# Mutating a minibinder against the ATP synthase epsilon chain

The target is the sodium ion specific ATP synthase epsilon chain from *Acetobacterium woodii*.

Target sequence: AETFRLKIIAPTGVFFDDDIERVVIRGIEGELAILAEHTPLTTNVAIGTFNIIFADKKKKNGTLLGGIATINPRETIILTDAAEWPEEIDIKRAQEAKERALKRIHDDKFDTARARAALERAIARINSKENV

Starting binder sequence: SDDEKARIAKLEAEIERDLRELGKLVEKEAKKKGLKGLYELYLKFEKRMLELLHEAAKSLDPVGDFLRIVRRLQAWVKAGDLDKVKEVHEVVVK

Modelled complex:
């Protein structure tokens, strides 16, 4: 079969460990599609959504909040600060976090880089929840 | 750049130190509870994590995720949540 093993590990534990046909993640320079027999690559995972296609063509999507992907022909391991399925996301809390981050970006009292990172995380969660 | 290489090396050293601390915690709990296989599994996990870390250190922004995962594992060992520790180790090693 044209599948490979995808493993996603977060501080919450093993988030995903199964054979899949394809995963799309956000890389530093845009989207990266990973399929079986991909040449070896280690790259950063940017904050954003991910999309999985299984061999039976079922699909899953979720959120990766940064990380590192180590890609090999039959296996990809992603180590991430957080991974979430859409069902786990509280949209109200994500929208409140977005609002707080937007205020903090323009407030000299707060660290702008941390506020921007918080904004990116909130937007990714909202997008994962709203976009299928 | 030289500044990015220094930052990466510092984070790499911090993760290696925290992995050694995790190993001490796992060894202590494995001996205390007679779970001989858990420490042997940890040694395989440690080897695999160092391999992944070395590959990640070649990139410009590798490493915060490794640290957070190692520290969560330390917390689980301290809390006695060894089933979760074993699960993560097994997935990483296989």
């Amino acid at each position: 079969a044209e599948t490979f093993r995808l493993k996603i590990i977060a501080p919450t534990g093993v988030f995903f460990d199964d054979d899949i046909e394809r995963v799309v993640i956000r890389g530093i320079e845009g989207e990266l599609a990973i399929l079986a027999e991909h040449t070896p690559l280690t790259t950063n995972v940017a904050i954003g959504t991910f999309n999985i296609i299984f061999a039976d063509k079922k699909k899953k999507n979720g959120t990766l909040l940064g990380g590192i992907a180590t890609i090999n022909p039959r296996e990809t391991i992603i180590l991430t600060d957080a991974a979430e399925w859409p069902e786990e996301i509280d949209i109200k809390r994500a929208q409140e976090a977005k609002e707080r981050a937007l205020k903090r970006i323009h407030d000299d009292k707060f660290d702008t880089a941390r506020a921007r990172a918080a904004l990116e995380r909130a937007i990714a969660r909202i997008n994962s929840k709203e976009n299928v | 750049s030289d500044d990015e290489k220094a930052r990466i090396a510092k984070l790499e050293a911090e993760i290696e130190r925290d992995l050694r601390e995790l190993g001490k915690l796992v060894e202590k709990e494995a001996k205390k509870k007679g779970l001989k296989g858990l420490y042997e599994l940890y040694l395989k996990f440690e080897k695999r994590m160092l391999e992944l870390l070395h590959e990640a250190a070649k990139s410009l922004d590798p490493v915060g995720d490794f640290l957070r995962i190692v520290r969560r594992l330390q917390a689980w060992v301290k809390a006695g949540d060894l089933d979760k520790v074993k699960e993560v180790h097994e997935v990483v090693v296989k």

All structures and mutation effects described here are computed predictions, not measurements.

## Design 1: p.Leu52Phe + p.Phe66Asp

The starting binder is the first incumbent, the best design so far, on which new mutations are made. Its Leu52, in helix 2, rests against target Thr70, while Phe66, in helix 3, lies on target Ile68 and Leu79.

The pair is predicted to destabilize the complex and is dropped. No reliable binding pose emerges. Putting a carboxylate against aliphatic side chains is probably costly, though the larger residue at position 52 may also contribute.

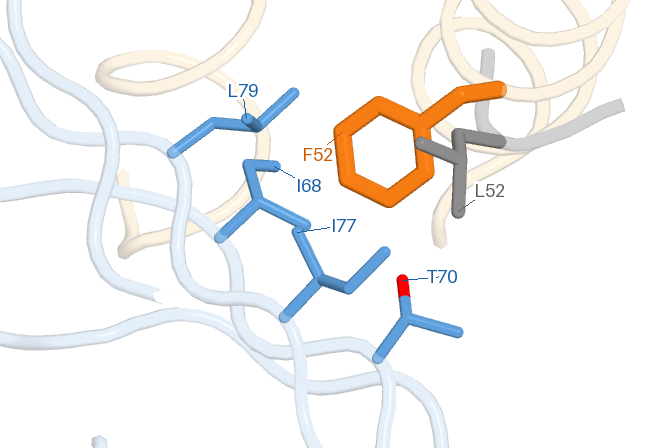
Binder p.Leu52Phe, overlaid on the incumbent's pose, with the old side chain gray, the new one orange, and target Ile68, Thr70, Ile77 and Leu79 blue. Here and below, any dashes link polar atoms that lie close in one sampled model; the text counts only contacts that most of the models share.

## Design 2: p.Leu60Val + p.Val88Glu

Binder Leu60 sits in a loop and grazes target Asn44. Val88, in binder helix 4, lies against target Gly13.

These mutations are predicted to destabilize the complex, so the incumbent stays. The variant's placement is uncertain. Glycine offers no side chain to pair with a charge, which may make glutamate a poor neighbor, but the two mutations cannot be judged separately.

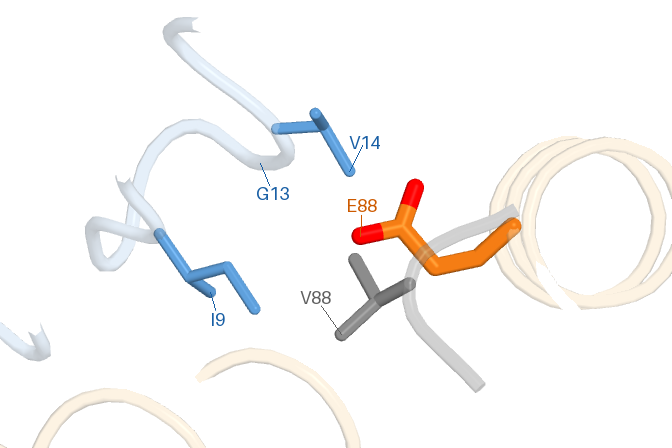
Binder p.Val88Glu, overlaid on the incumbent's pose, with target Ile9, Gly13 and Val14.

## Design 3: p.Lys94Arg

Lys94, the binder's C-terminal residue, only brushes target Lys7.

Arginine here is predicted to stabilize the complex, and this design becomes the incumbent. Arg94 forms a salt bridge with target Asp17 and a backbone hydrogen bond to target Lys7. Its broad guanidinium group suits a carboxylate, a gain that apparently outweighs the nearby positive charge of target Arg5.

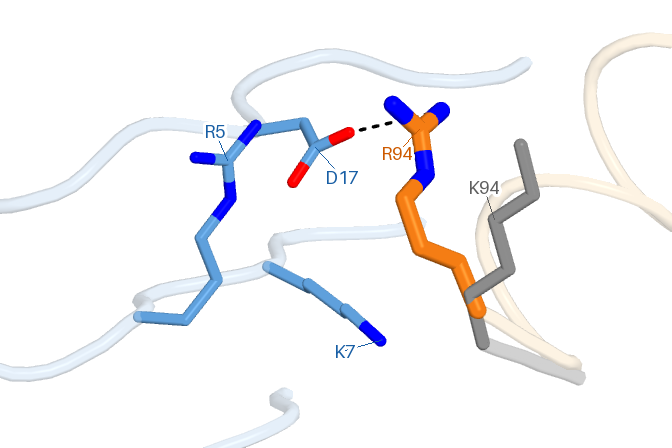
Binder p.Lys94Arg with target Arg5, Lys7 and Asp17.

## Design 4: p.Glu55Ile + p.Asp65Arg

Glu55, in binder helix 2, touches target Thr42. Asp65, in helix 3, contacts target Thr80 and Asp81 and hydrogen-bonds to the backbone of Asp81, despite their like charges.

The combination is predicted to destabilize the complex greatly and is discarded. Reversing the charge near target Asp81 looks attractive, yet no dependable pose results. Arginine may be too large for the site, or the lost hydrogen bond or the change at position 55 may matter.

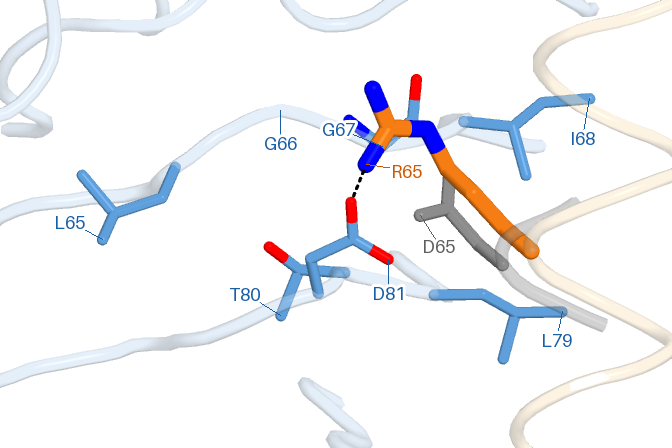
Binder p.Asp65Arg with target residues including Leu79, Thr80 and Asp81.

## Design 5: p.Asp65Asn + p.Val91Phe

Binder Asp65, beside target Thr80 and Asp81, becomes its neutral amide. Val91, in helix 4, makes a backbone hydrogen bond to target Lys7 and nestles among target Lys7, Ile9, Val14 and Asp17.

A large destabilization is predicted, and neither mutation is kept. The binder cannot be placed with confidence. Since asparagine is close to aspartate in size, crowding by the phenyl ring is a plausible cause, although it is not tested alone.

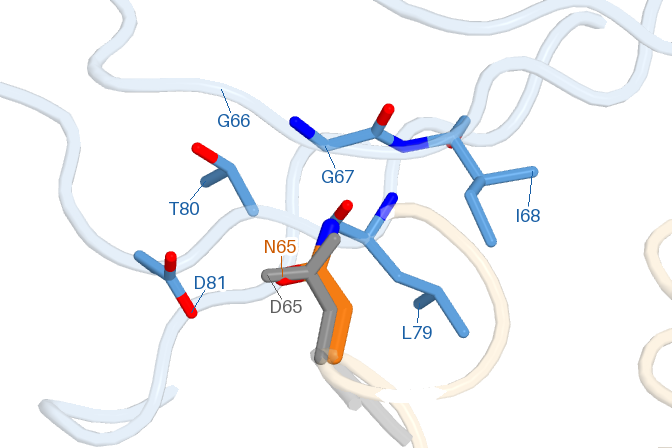
Binder p.Asp65Asn, overlaid on the incumbent's pose, near target Leu79, Thr80 and Asp81.

## Design 6: p.Arg94Trp

Binder Arg94 pairs with target Asp17 and has a backbone hydrogen bond to target Lys7.

Tryptophan is predicted to destabilize the complex severely, so arginine stays. There is no trustworthy pose to inspect, but an indole cannot form the salt bridge, and its bulk probably fits poorly on this charged patch.

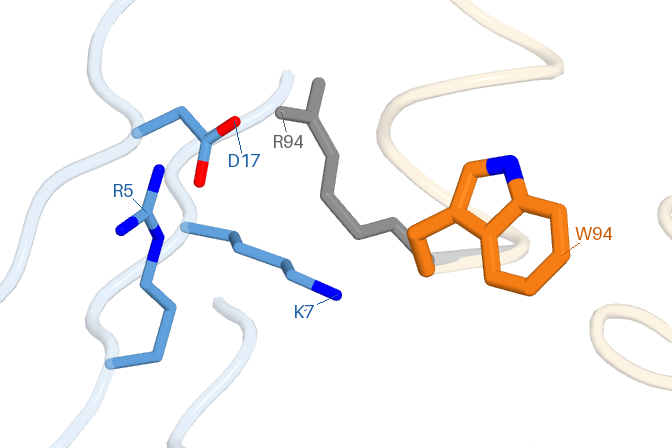
Binder p.Arg94Trp, overlaid on the incumbent's pose, with target Arg5, Lys7 and Asp17.

## Design 7: p.Ala56Tyr + p.Arg94Tyr

Tyrosine replaces both binder Ala56, which meets target Ile68 from helix 2, and binder Arg94, the partner of target Asp17.

Together they are predicted to destabilize the complex strongly, and the incumbent holds. The new contacts are uncertain. Tyr94 gives up the positive charge, as tryptophan does, and Tyr56 may overfill a space that suits a methyl group.

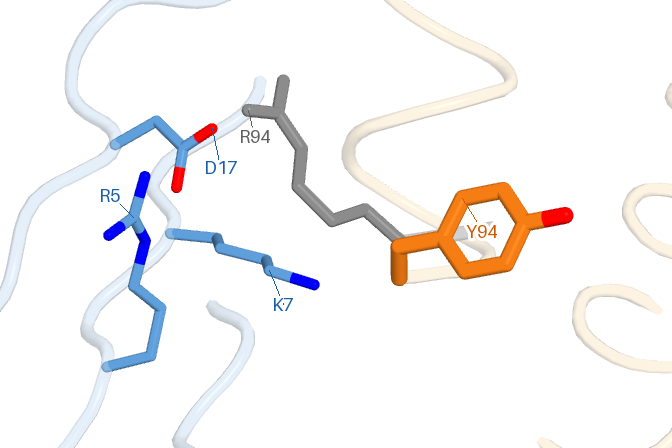
Binder p.Arg94Tyr with target Arg5, Lys7 and Asp17.

## Design 8: p.Pro62Met + p.Val91Ile

Pro62, in a binder loop, lightly touches target Asn44 and Ile68. Binder Val91 sits against target Lys7, Ile9, Val14 and Asp17.

The predicted complex is far less stable, and both mutations are dropped. No convincing pose remains. Removing proline may loosen the loop before helix 3, while even isoleucine's extra carbon could crowd position 91.

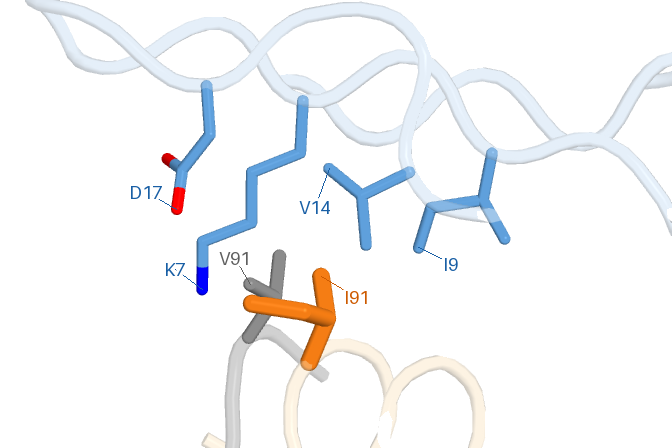
Binder p.Val91Ile with target Lys7, Ile9, Val14 and Asp17.

## Design 9: p.Glu87Met

Glu87, in binder helix 4, leans on target Val14.

Methionine is predicted to destabilize the complex sharply and is not retained. The pose becomes unreliable. The original contact does not explain this result, since methionine would normally be a comfortable neighbor for valine.

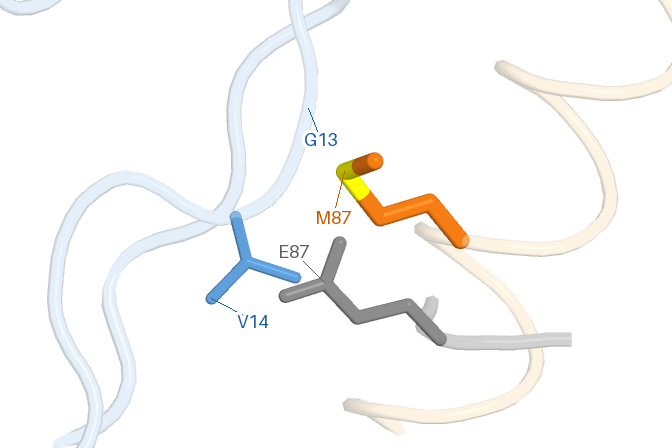
Binder p.Glu87Met with target Gly13 and Val14.

## Design 10: p.Asp61Gly

Asp61, in the loop between binder helices 2 and 3, touches target Asn44 and hydrogen-bonds to it.

This mutation alone is predicted to destabilize the complex greatly, so aspartate remains. The variant has no well-defined placement. Glycine removes the polar side chain and frees the backbone, and either effect could unsettle the loop.

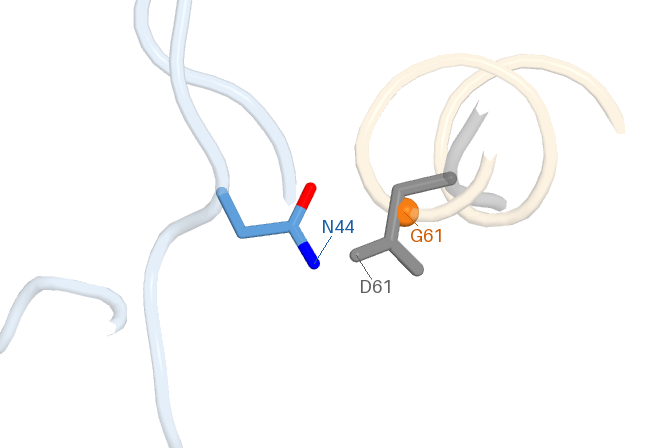
Binder p.Asp61Gly with target Asn44.

## Design 11: p.Ile15Val + p.Arg72Ile

Ile15, in binder helix 1, has no consistent contact with the target. Arg72, in helix 3, lies against target Pro11 and hydrogen-bonds to its backbone.

The prediction is a heavily destabilized complex, leaving the incumbent in place. No pose is secure. An isoleucine side chain cannot donate the hydrogen bond, which is a likely cost, although trimming Ile15 might also affect the binder's own packing.

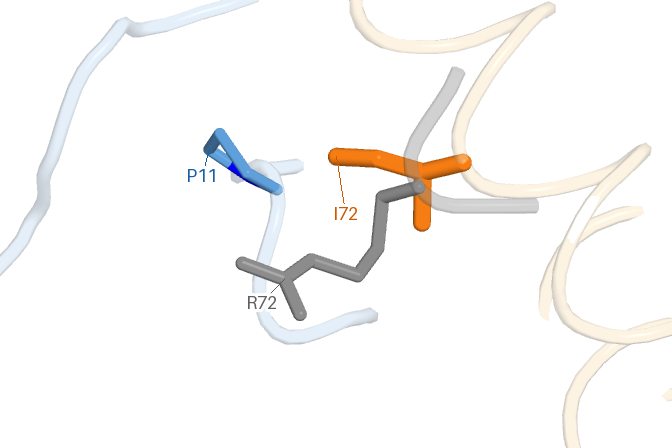
Binder p.Arg72Ile with target Pro11.

## Design 12: p.Arg94Gly

This mutation removes the side chain of binder Arg94, which bridges to target Asp17 and lies near target Arg5.

Glycine is predicted to destabilize the complex, though less than tryptophan does, and is rejected. Gly94 merely skims target Lys7, with neither the salt bridge nor the backbone hydrogen bond. Elsewhere, binder Asp65 loses its hydrogen bond to target Asp81. Taken together, the variants at position 94 suggest that arginine anchors the terminus and that aromatic bulk adds a penalty of its own.

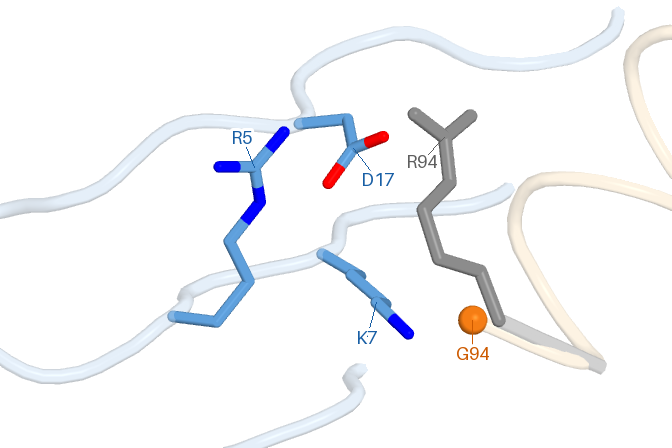
Binder p.Arg94Gly with target Arg5, Lys7 and Asp17.

## Design 13: p.Leu52Met + p.Asp65Val

In the incumbent, Leu52 contacts target Thr70 and Ile77. Binder Asp65 touches target Thr80 and Asp81, making its hydrogen bond at the price of bringing negative charges together.

The pair is predicted to stabilize the complex greatly, and both mutations join Arg94 in the new incumbent. Met52 keeps leucine's partners. Val65 gives up the hydrogen bond but rests on target Leu79 as well as Thr80 and Asp81, while binder Trp76 loses touch with target Gly13. Exchanging charge repulsion for compact hydrophobic packing probably helps, but flexible methionine may also fit better, so the credit belongs to the pair.

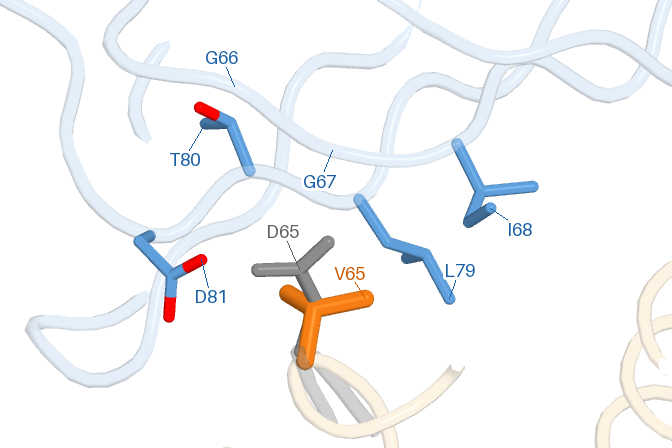
Binder p.Asp65Val with target residues including Leu79, Thr80 and Asp81.

## Design 14: p.Leu60Gln + p.Val65Arg

Binder Leu60 now lies on target Thr43 and Ile68, and binder Val65 on target Leu79, Thr80 and Asp81.

Replacing both is predicted to destabilize the complex strongly, and the incumbent stands. Gln60 makes no lasting target contact. Arg65 forms a salt bridge with target Asp81 and touches target Gly66, Gly67 and Thr80, but leaves Leu79. Binder Ile69 also loses target Ile9 and Ala10. The new ion pair seems a poor return for the nonpolar packing lost.

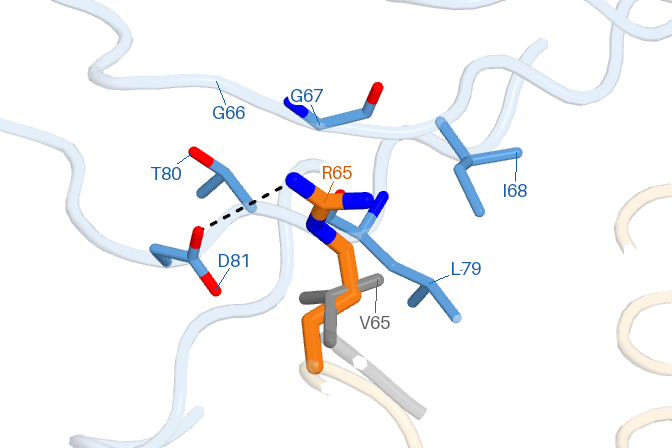
Binder p.Val65Arg with target residues including Gly66, Gly67, Thr80 and Asp81.

## Design 15: p.Glu27Lys + p.Val91Ala

Glu27, in binder helix 1, has no regular partner on the target. Binder Val91 contacts target Lys7, Val14 and Asp17, with a backbone hydrogen bond to Lys7.

These mutations are predicted to leave the stability of the complex essentially unchanged and are not carried forward. Ala91 keeps the hydrogen bond and the contact with target Val14, and binder Trp76 regains target Gly13. A backbone bond needs no particular side chain, which may explain why a smaller residue is tolerated here, whereas the designs containing larger ones fare badly.

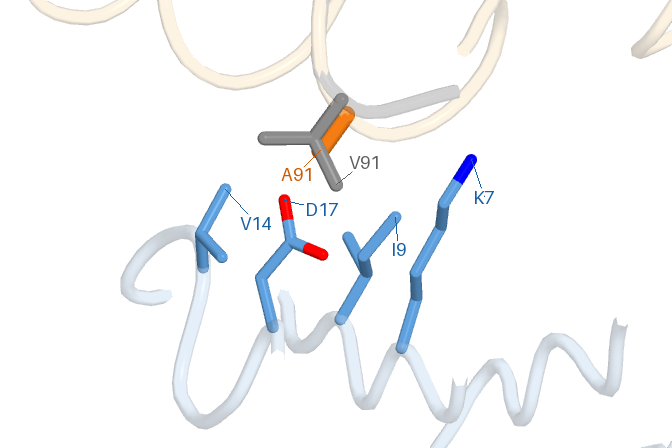
Binder p.Val91Ala with target Lys7, Ile9, Val14 and Asp17.

## Design 16: p.Leu60Arg + p.Val92Arg

Binder Leu60 covers target Thr43 and Ile68. Val92, in helix 4, makes only glancing contact with target Lys7, Ile9 and Ile77.

The two arginines are predicted to destabilize the complex severely and are discarded. The binder's position is no longer clear. Each mutation puts a long, charged side chain near hydrophobic target residues, so either could be responsible.

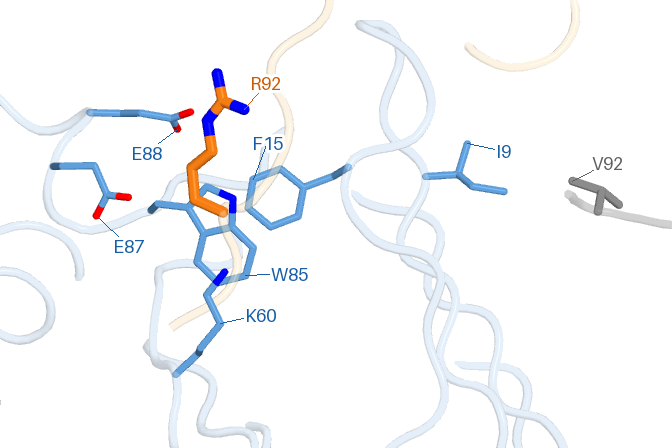
Binder p.Val92Arg, overlaid on the incumbent's pose, with target residues including Ile9, Phe15 and Trp85.

## Design 17: p.Val65Arg

Binder Val65, seated against target Leu79, Thr80 and Asp81, becomes arginine with no accompanying mutation.

A large destabilization of the complex is predicted, and valine is retained. Arg65 again bridges to target Asp81 and reaches Gly66 and Gly67, but it loses Leu79 and Thr80. Binder Ile69 parts from target Ala10 and Pro11. Arginine is therefore unfavorable even with binder Leu60 intact, probably because accommodating its length disturbs the neighboring packing.

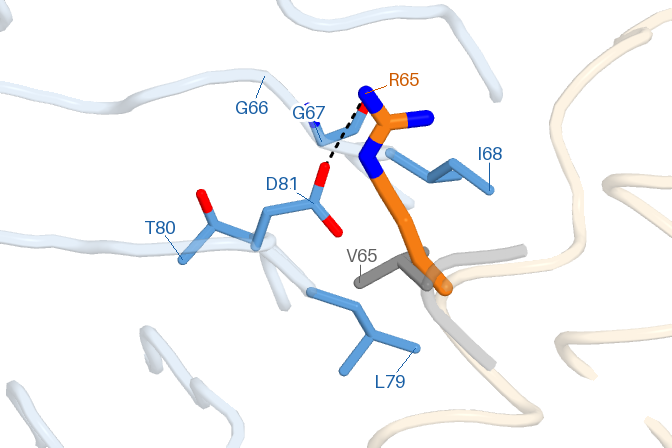
Binder p.Val65Arg with target residues including Gly66, Gly67, Leu79 and Asp81.

## Design 18: p.Arg48Asn + p.Val65Trp

Arg48, in binder helix 2, forms a salt bridge with target Glu75. Binder Val65 fits against target Leu79, Thr80 and Asp81.

This combination is predicted to destabilize the complex greatly and is set aside. It yields no credible pose. Asparagine cannot keep the salt bridge, and tryptophan may be too bulky for position 65, but their shares of the loss are unknown.

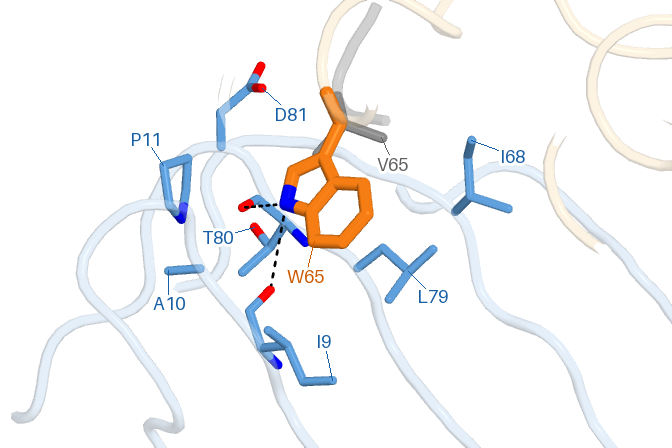
Binder p.Val65Trp with target residues including Ile68, Leu79, Thr80 and Asp81.

## The resulting binder: p.Leu52Met + p.Asp65Val + p.Lys94Arg

Design 13 is the best overall. It has a confidently modelled interface, and its complex is predicted to be far more stable than that of the starting binder.

Final sequence: SDDEKARIAKLEAEIERDLRELGKLVEKEAKKKGLKGLYELYLKFEKRMLEMLHEAAKSLDPVGVFLRIVRRLQAWVKAGDLDKVKEVHEVVVR

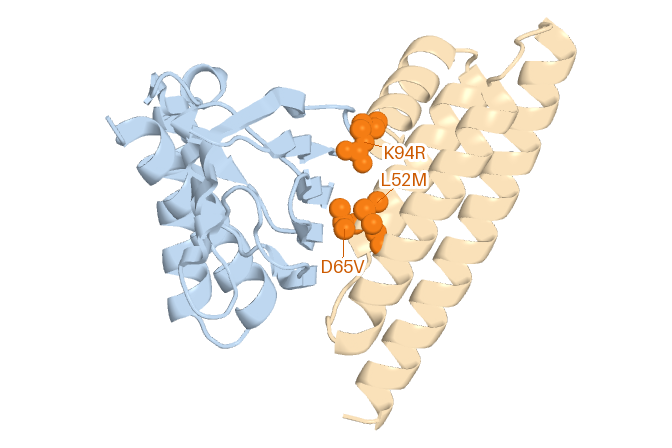
The whole final complex, with the target pale blue, the binder pale orange, and the mutated binder side chains Met52, Val65 and Arg94 as orange spheres.

## What this target wants from a binder

The predictions favor a nonpolar binder face laid across the target's strands. Binder Met52 meets target Thr70 and Ile77, and binder Ala56, Leu60 and Phe66 gather around target Ile68. Binder Ile69 spans target Ile9, Ala10, Pro11 and Leu79. At binder position 65, beside target Leu79 and Asp81, the favored residue is a compact, uncharged valine, tested together with Met52.

Around this core, the predictions favor keeping the polar residues. Single mutations support arginine at binder position 94, aspartate at 61 and glutamate at 87. However, the contacts of Arg94 with target Asp17 and of Asp61 with target Asn44 come from earlier models and are not among the final model's firm contacts, and the preference for Glu87 is unexplained. Binder Arg48, facing target Glu75, and Arg72, on target Pro11, also appear worth keeping, though they are changed only in pairs. Binder position 91 seems to need a small residue, valine or alanine, that preserves the backbone hydrogen bond to target Lys7.

The predictions disfavor arginine at binder position 65, even though it gains a salt bridge, and tryptophan or glycine at 94. With less certainty, the paired mutations argue against added bulk at 56, 65 and 91, and against new charges at 60, 66, 88 and 92.